The target was a TerD domain-containing protein from Gammaproteobacteria.

Target sequence: MQLKYKVQESILDVKQLTASLKWTTAADFDLAAVYESKEGKRGLIYFGEHGQLDAFPYIQLGKDAGIDDTGGQKTEELIINNLEVINAVWLFCWDYSMVQAGKKARFKDSDVSLTISDESGNHSKIEIETGERGNVCYLASIDNSDPKGAKLTNTQLAGTLQGLKTIEQLMALVRYQSP

Starting minibinder sequence: MERFKGMTPEEVVAEMREIGKRVRFQSEDDQLAFIVEMFSVLMASAKTPEQRAEQRAVAEEIFAEWRAAQEQ

All structures and binding outcomes described here were computed predictions, not experimental measurements.

The first variant, Glu28Gln/Phe39Arg/Arg67Lys, increased the binder's predicted affinity and became the working design. Where Glu28 had only grazed the target, Gln28 hydrogen-bonded to the backbone of target Arg42 and rested against Ile167. Arg39 kept the phenylalanine's contacts with target Phe47 and Tyr96 and added a salt bridge to Asp30, suggesting that a long, positively charged side chain suited this aromatic and acidic site. Lys67 retained the salt bridge to target Glu49 and gained a hydrogen bond to Gln52. No swap could be credited individually.

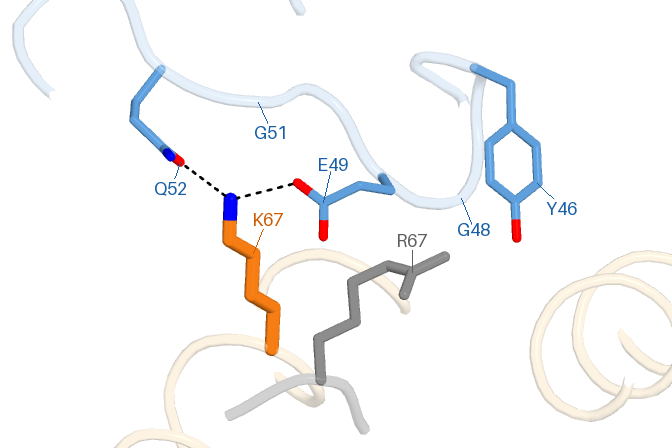
Arg67Lys near target Glu49 and Gln52, with the old side chain in gray, the new one in orange and target residues in blue. Throughout, dashed lines are the polar contacts of just the one model drawn; a bond that most other predictions lack is treated as absent in the text.

Arg39Pro/Arg56Tyr/Glu60Phe made the modelled interaction much weaker. Pro39 lost the salt bridge to target Asp30. Tyr56 lay against target Tyr96, giving up the arginine's salt bridges to Asp30 and Glu76 and its hydrogen bond to the Phe29 backbone. Removing both positive charges from this acidic patch was probably costly, and proline may also have strained the binder's second helix.

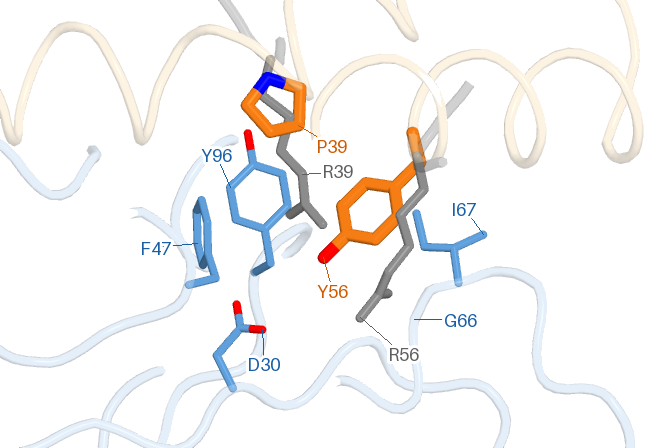
Arg56Tyr and Arg39Pro with target Asp30, Phe47 and Tyr96, the old binder superimposed on the new pose.

The predicted effect of Leu32Phe/Ala53Leu/Arg56Glu was negative. Phe32 touched the same target residues as the leucine, and binder position 53 had no stable contact before or after. The charge reversal was the likelier cause, since Glu56 lost the arginine's polar contacts and sat near the similarly charged target Asp28.

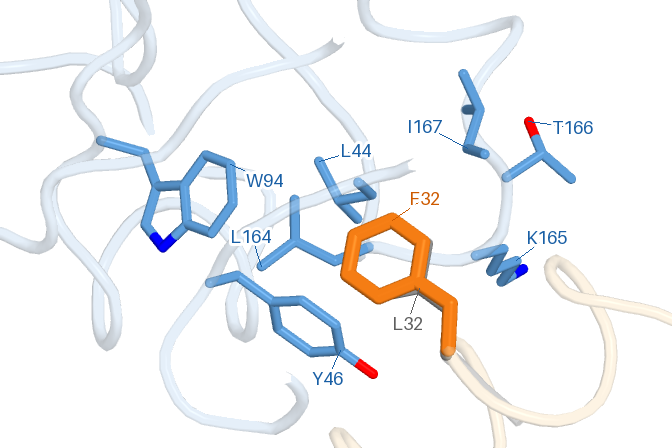
Leu32Phe among target Leu44, Tyr46, Leu164, Lys165 and Thr166.

With Leu32Thr/Arg52Ser/Phe63Val, predicted affinity decreased sharply. Thr32 hydrogen-bonded to target Tyr46 but no longer reached Leu44, Lys165 or Thr166. Ser52 lost the salt bridge to target Asp28, and Val63 lost contact with target Phe47. Each swap shortened a side chain, so the penalty may have been shared.

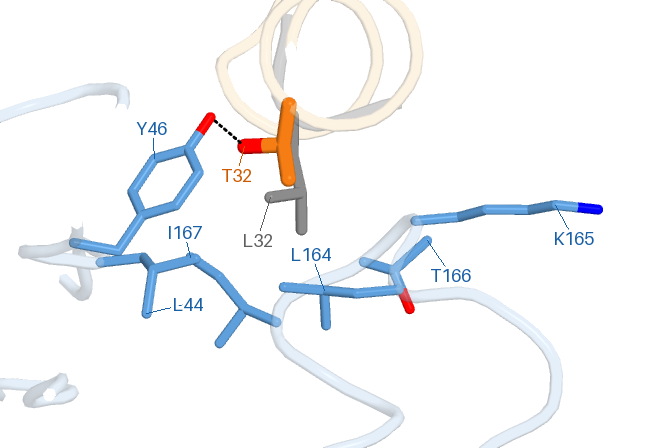
Leu32Thr with target Leu44, Tyr46 and Leu164.

Gln28Glu/Leu32Met/Arg56Lys was computed to be strongly unfavorable. Returning to Glu28 removed the hydrogen bond to the target Arg42 backbone and the contact with Ile167, plausibly because glutamate lacks glutamine's hydrogen-bond donor. Met32 kept the leucine's partners. Lys56 paired with target Asp28 in place of the arginine's bonds to Phe29, Asp30 and Glu76, a change whose share in the outcome was unresolved.

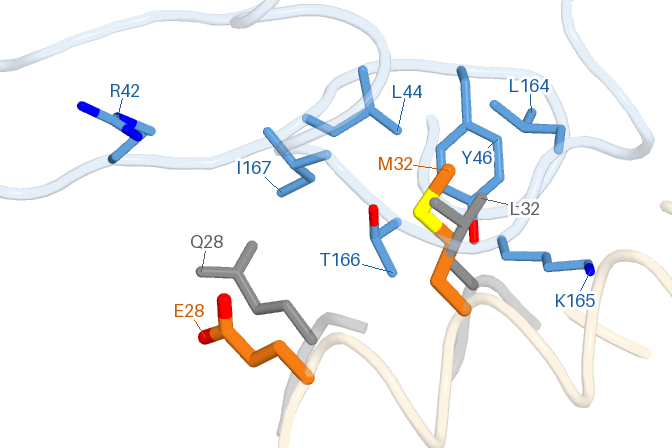
Leu32Met and Gln28Glu with target Arg42, Leu44, Tyr46 and Ile167.

Val36Ala/Arg56Lys/Lys67Phe had a large negative predicted effect. The variant could not be placed reliably on the target, so its contacts offered no explanation. On chemical grounds, Phe67 could not have preserved the lysine's salt bridge to target Glu49 or its hydrogen bond to Gln52.

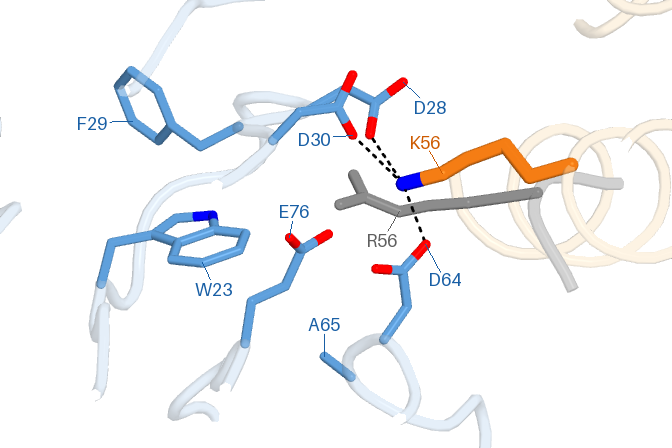
Arg56Lys with target Asp28, Phe29, Asp30 and Glu76.

For Asp29Met/Gln31Leu/Ile35Thr, the modelled interaction became far weaker. Met29 stayed against target Thr166 but lost the aspartate's hydrogen bond to the Ile167 backbone, and neighboring binder Gln28 also lost its contact with that residue. Leu31 made only glancing contacts. Thr35 hydrogen-bonded to target Tyr46 and kept Gly48 as a partner, but gave up Phe47. Loosening around target Ile167 was a plausible cause, although it was not isolated.

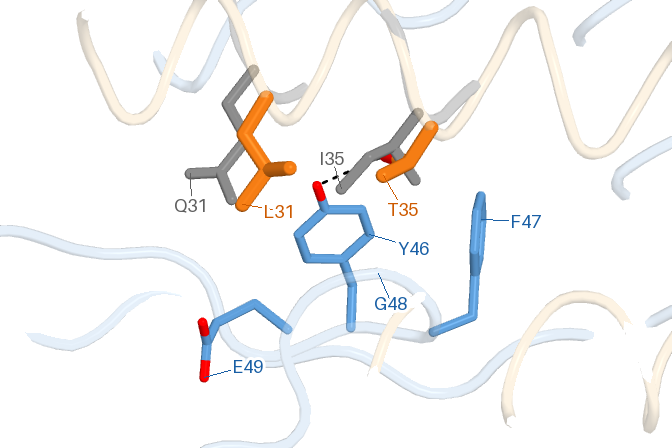
Ile35Thr and Gln31Leu beside target Tyr46, Phe47, Gly48 and Glu49.

Arg56Lys/Glu60Gln/Ile62Leu left predicted affinity about unchanged, and the working design was retained. Lys56 again traded the arginine's network for a salt bridge to target Asp28. Gln60 removed a negative charge near target Glu76 and hydrogen-bonded to His50 and the Phe47 backbone, while binder position 62 made no lasting contact. Either lysine was tolerable at position 56 or the glutamine offset its cost.

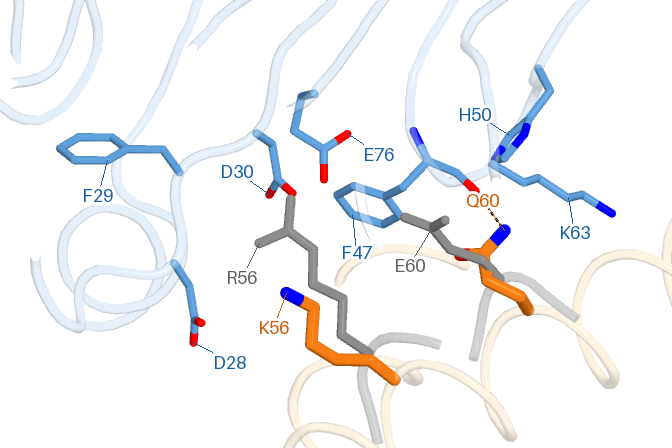
Arg56Lys and Glu60Gln with target Asp28, Asp30, Phe47, His50 and Glu76.

Gln28Tyr/Ile35Glu/Glu60Asp decreased predicted affinity substantially. Tyr28 lay against target Gly43 and Ile167 without the hydrogen bond to the Arg42 backbone. Glu35 hydrogen-bonded to target Tyr46 but lost Phe47, and its charge may have been poorly accommodated beside these aromatic residues. The shorter Asp60 only brushed target Phe47 and His50.

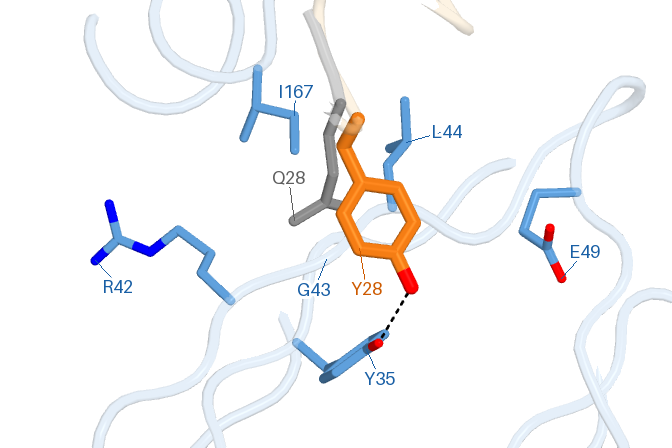
Gln28Tyr with target Arg42, Gly43, Leu44 and Ile167.

The predicted effect of Gln28Met/Arg52Phe/Glu60Asp was strongly negative. Like tyrosine, Met28 contacted target Gly43 and Ile167 but made no bond to Arg42, suggesting that packing alone did not replace the amide. Phe52 lost the salt bridge to target Asp28 and found no stable partner, while Asp60 again made little contact.

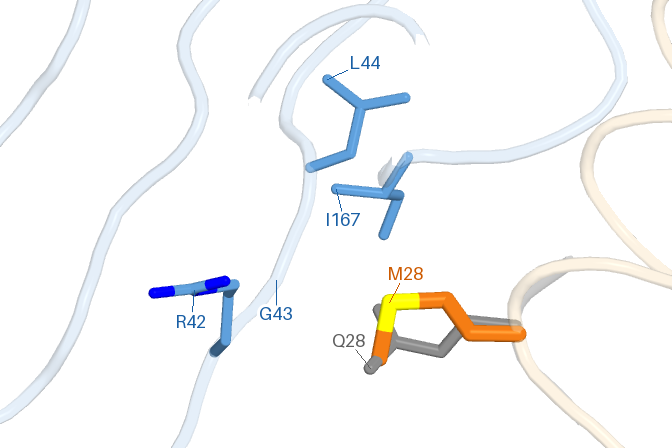
Gln28Met beside target Arg42, Gly43 and Ile167.

Asp29Ile/Arg39Met/Glu60Tyr was computed to be highly unfavorable. Ile29 and Met39 preserved the packing at their positions but lost, respectively, the hydrogen bond to the target Ile167 backbone and the salt bridge to target Asp30. Binder Gln28 also lost its hold on target Arg42 and Ile167. Tyr60 lay against target Phe47 and His50, which apparently did not compensate for the missing polar contacts.

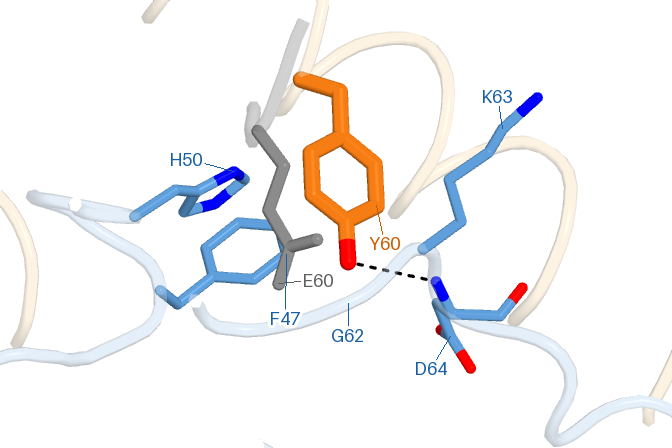
Glu60Tyr with target Phe47, His50 and Asp64.

With Gln31Pro/Arg39Gln/Glu60Arg, the modelled interaction weakened greatly. No dependable binding arrangement emerged, leaving the cause uncertain. Proline could have disturbed the binder's second helix, and Gln39 lacked the charge that had paired with target Asp30.

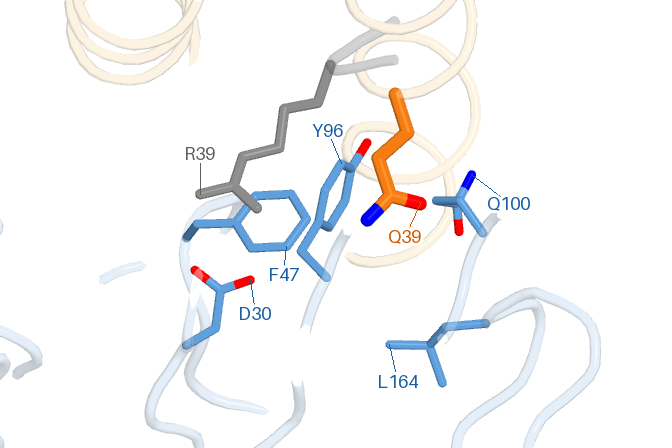
Arg39Gln with target Asp30, Phe47 and Tyr96, the variant superimposed on the earlier design's pose.

Asp29Glu/Ser40Ala/Lys67Ala produced a large decrease in predicted affinity. Its position on the target was also too uncertain for new contacts to be assigned. The alanines removed the Ser40 hydroxyl, which had bonded to target Tyr96 and Gln100, and the Lys67 amine, which had engaged target Glu49 and Gln52. Glu29 kept its charge, but its extra length may have disrupted the bond to the target Ile167 backbone.

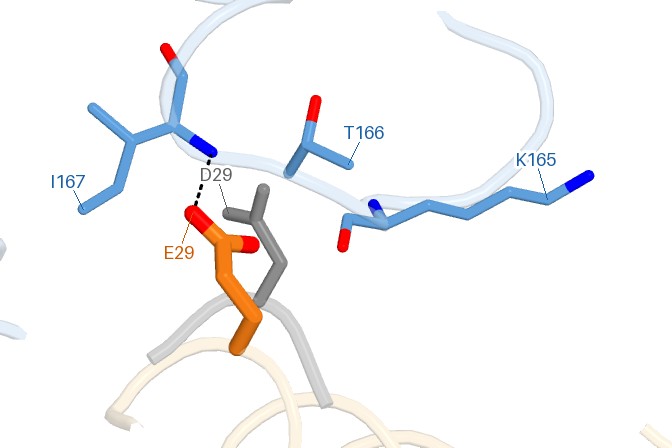
Asp29Glu with target Lys165, Thr166 and Ile167.

Arg56His/Glu60Gln/Phe63Tyr was computed to be unfavorable. Gln60 again hydrogen-bonded to target His50 and the Phe47 backbone, and Tyr63 kept the ring's contacts with target Phe47 and Gly48. His56, however, made no persistent contact. Comparison with the neutral variant carrying Lys56 and Gln60 suggested that position 56 needed length and positive charge, although the accompanying swaps differed.

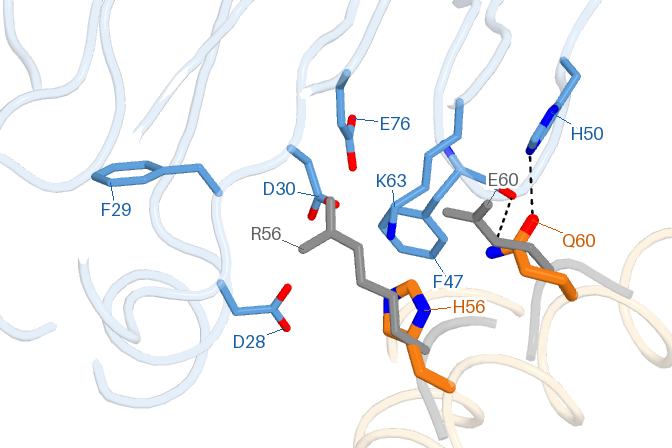
Arg56His and Glu60Gln with target Asp28, Asp30, Phe47, His50 and Glu76.

Gln31Lys/Ile35Thr/Val36Met made the modelled interaction stronger, and all three swaps entered the working design. Whereas Gln31 had only skimmed target Tyr46, Lys31 formed a salt bridge to target Glu49. Met36 kept the valine's backbone hydrogen bond to target Tyr96, added one to Gln100, and nestled against Phe47, Tyr96 and Leu164, apparently filling this hydrophobic site more fully. Binder Ser40 meanwhile lost its side-chain hydrogen bonds. Thr35 bonded to target Tyr46, as it had in the much poorer Asp29Met/Gln31Leu/Ile35Thr variant, so that bond alone did not ensure a gain.

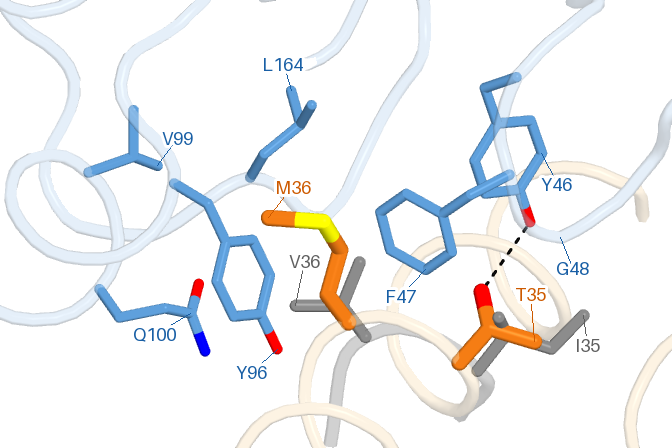
Val36Met and Ile35Thr among target Tyr46, Phe47, Tyr96, Gln100 and Leu164.

Against this new working design, Arg39Ala/Pro49Lys/Lys67Arg had a strongly negative predicted effect. Ala39 still touched target Phe47 and Tyr96 but lost the Asp30 salt bridge, and binder Arg56 lost its bonds to target Asp28, Phe29 and Glu76. Arg67 kept the salt bridge to target Glu49 but not the hydrogen bond to Gln52, and binder position 49 remained without a stable contact. Disruption at the acidic patch was the likeliest explanation.

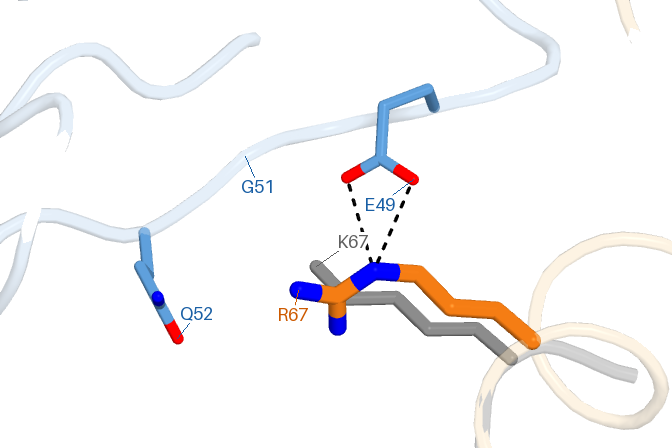
Lys67Arg with target Glu49, Gly51 and Gln52.

The best design overall carried Glu28Gln/Gln31Lys/Ile35Thr/Val36Met/Phe39Arg/Arg67Lys. Its predicted affinity was far higher than that of the starting design, and its interface was modelled with confidence.

Final sequence: MERFKGMTPEEVVAEMREIGKRVRFQSQDDKLAFTMEMRSVLMASAKTPEQRAEQRAVAEEIFAEWKAAQEQ

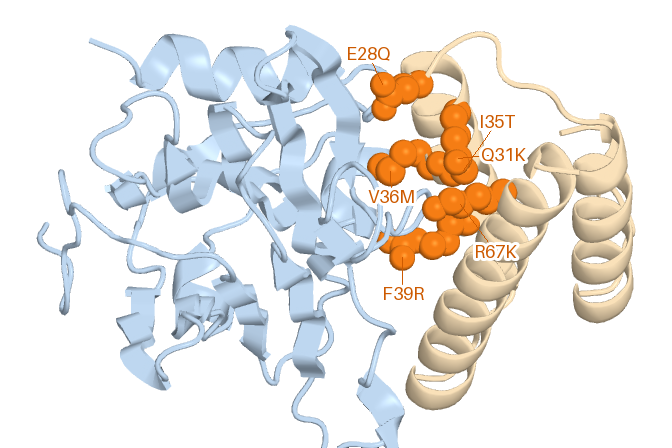
The final complex, with the target in pale blue, the binder in pale orange and side chains that differ from the start as orange spheres.

The predictions favored a binder whose second and third helices presented a hydrophobic center flanked by polar contacts, although preferences at single positions were inferred from grouped swaps. In the center, binder Leu32, Met36 and Phe63 supplied sizeable nonpolar side chains to cover target Leu44, Tyr46, Phe47, Tyr96 and Leu164, with isoleucine or threonine accommodated at binder position 35. At one edge, the amide of binder Gln28 and the short carboxylate of Asp29 suited the target backbone at Arg42 and Leu44, and at Ile167, respectively.

Long, positively charged side chains were favored opposite the target's acids. Binder Arg39, Arg52 and Arg56 served the patch formed by target Asp28, Asp30, Asp64 and Glu76, while binder Lys31 and Lys67 paired with target Glu49. Every variant that replaced binder Gln28, Asp29, Arg39 or Arg52 had much lower predicted affinity, whereas lysine at position 56 was tolerated alongside Gln60. The predictions argued against neutral or acidic residues in place of these arginines, smaller side chains in the hydrophobic center, proline within the second helix, and exchanging hydrogen bonds to the target backbone for hydrophobic contact alone.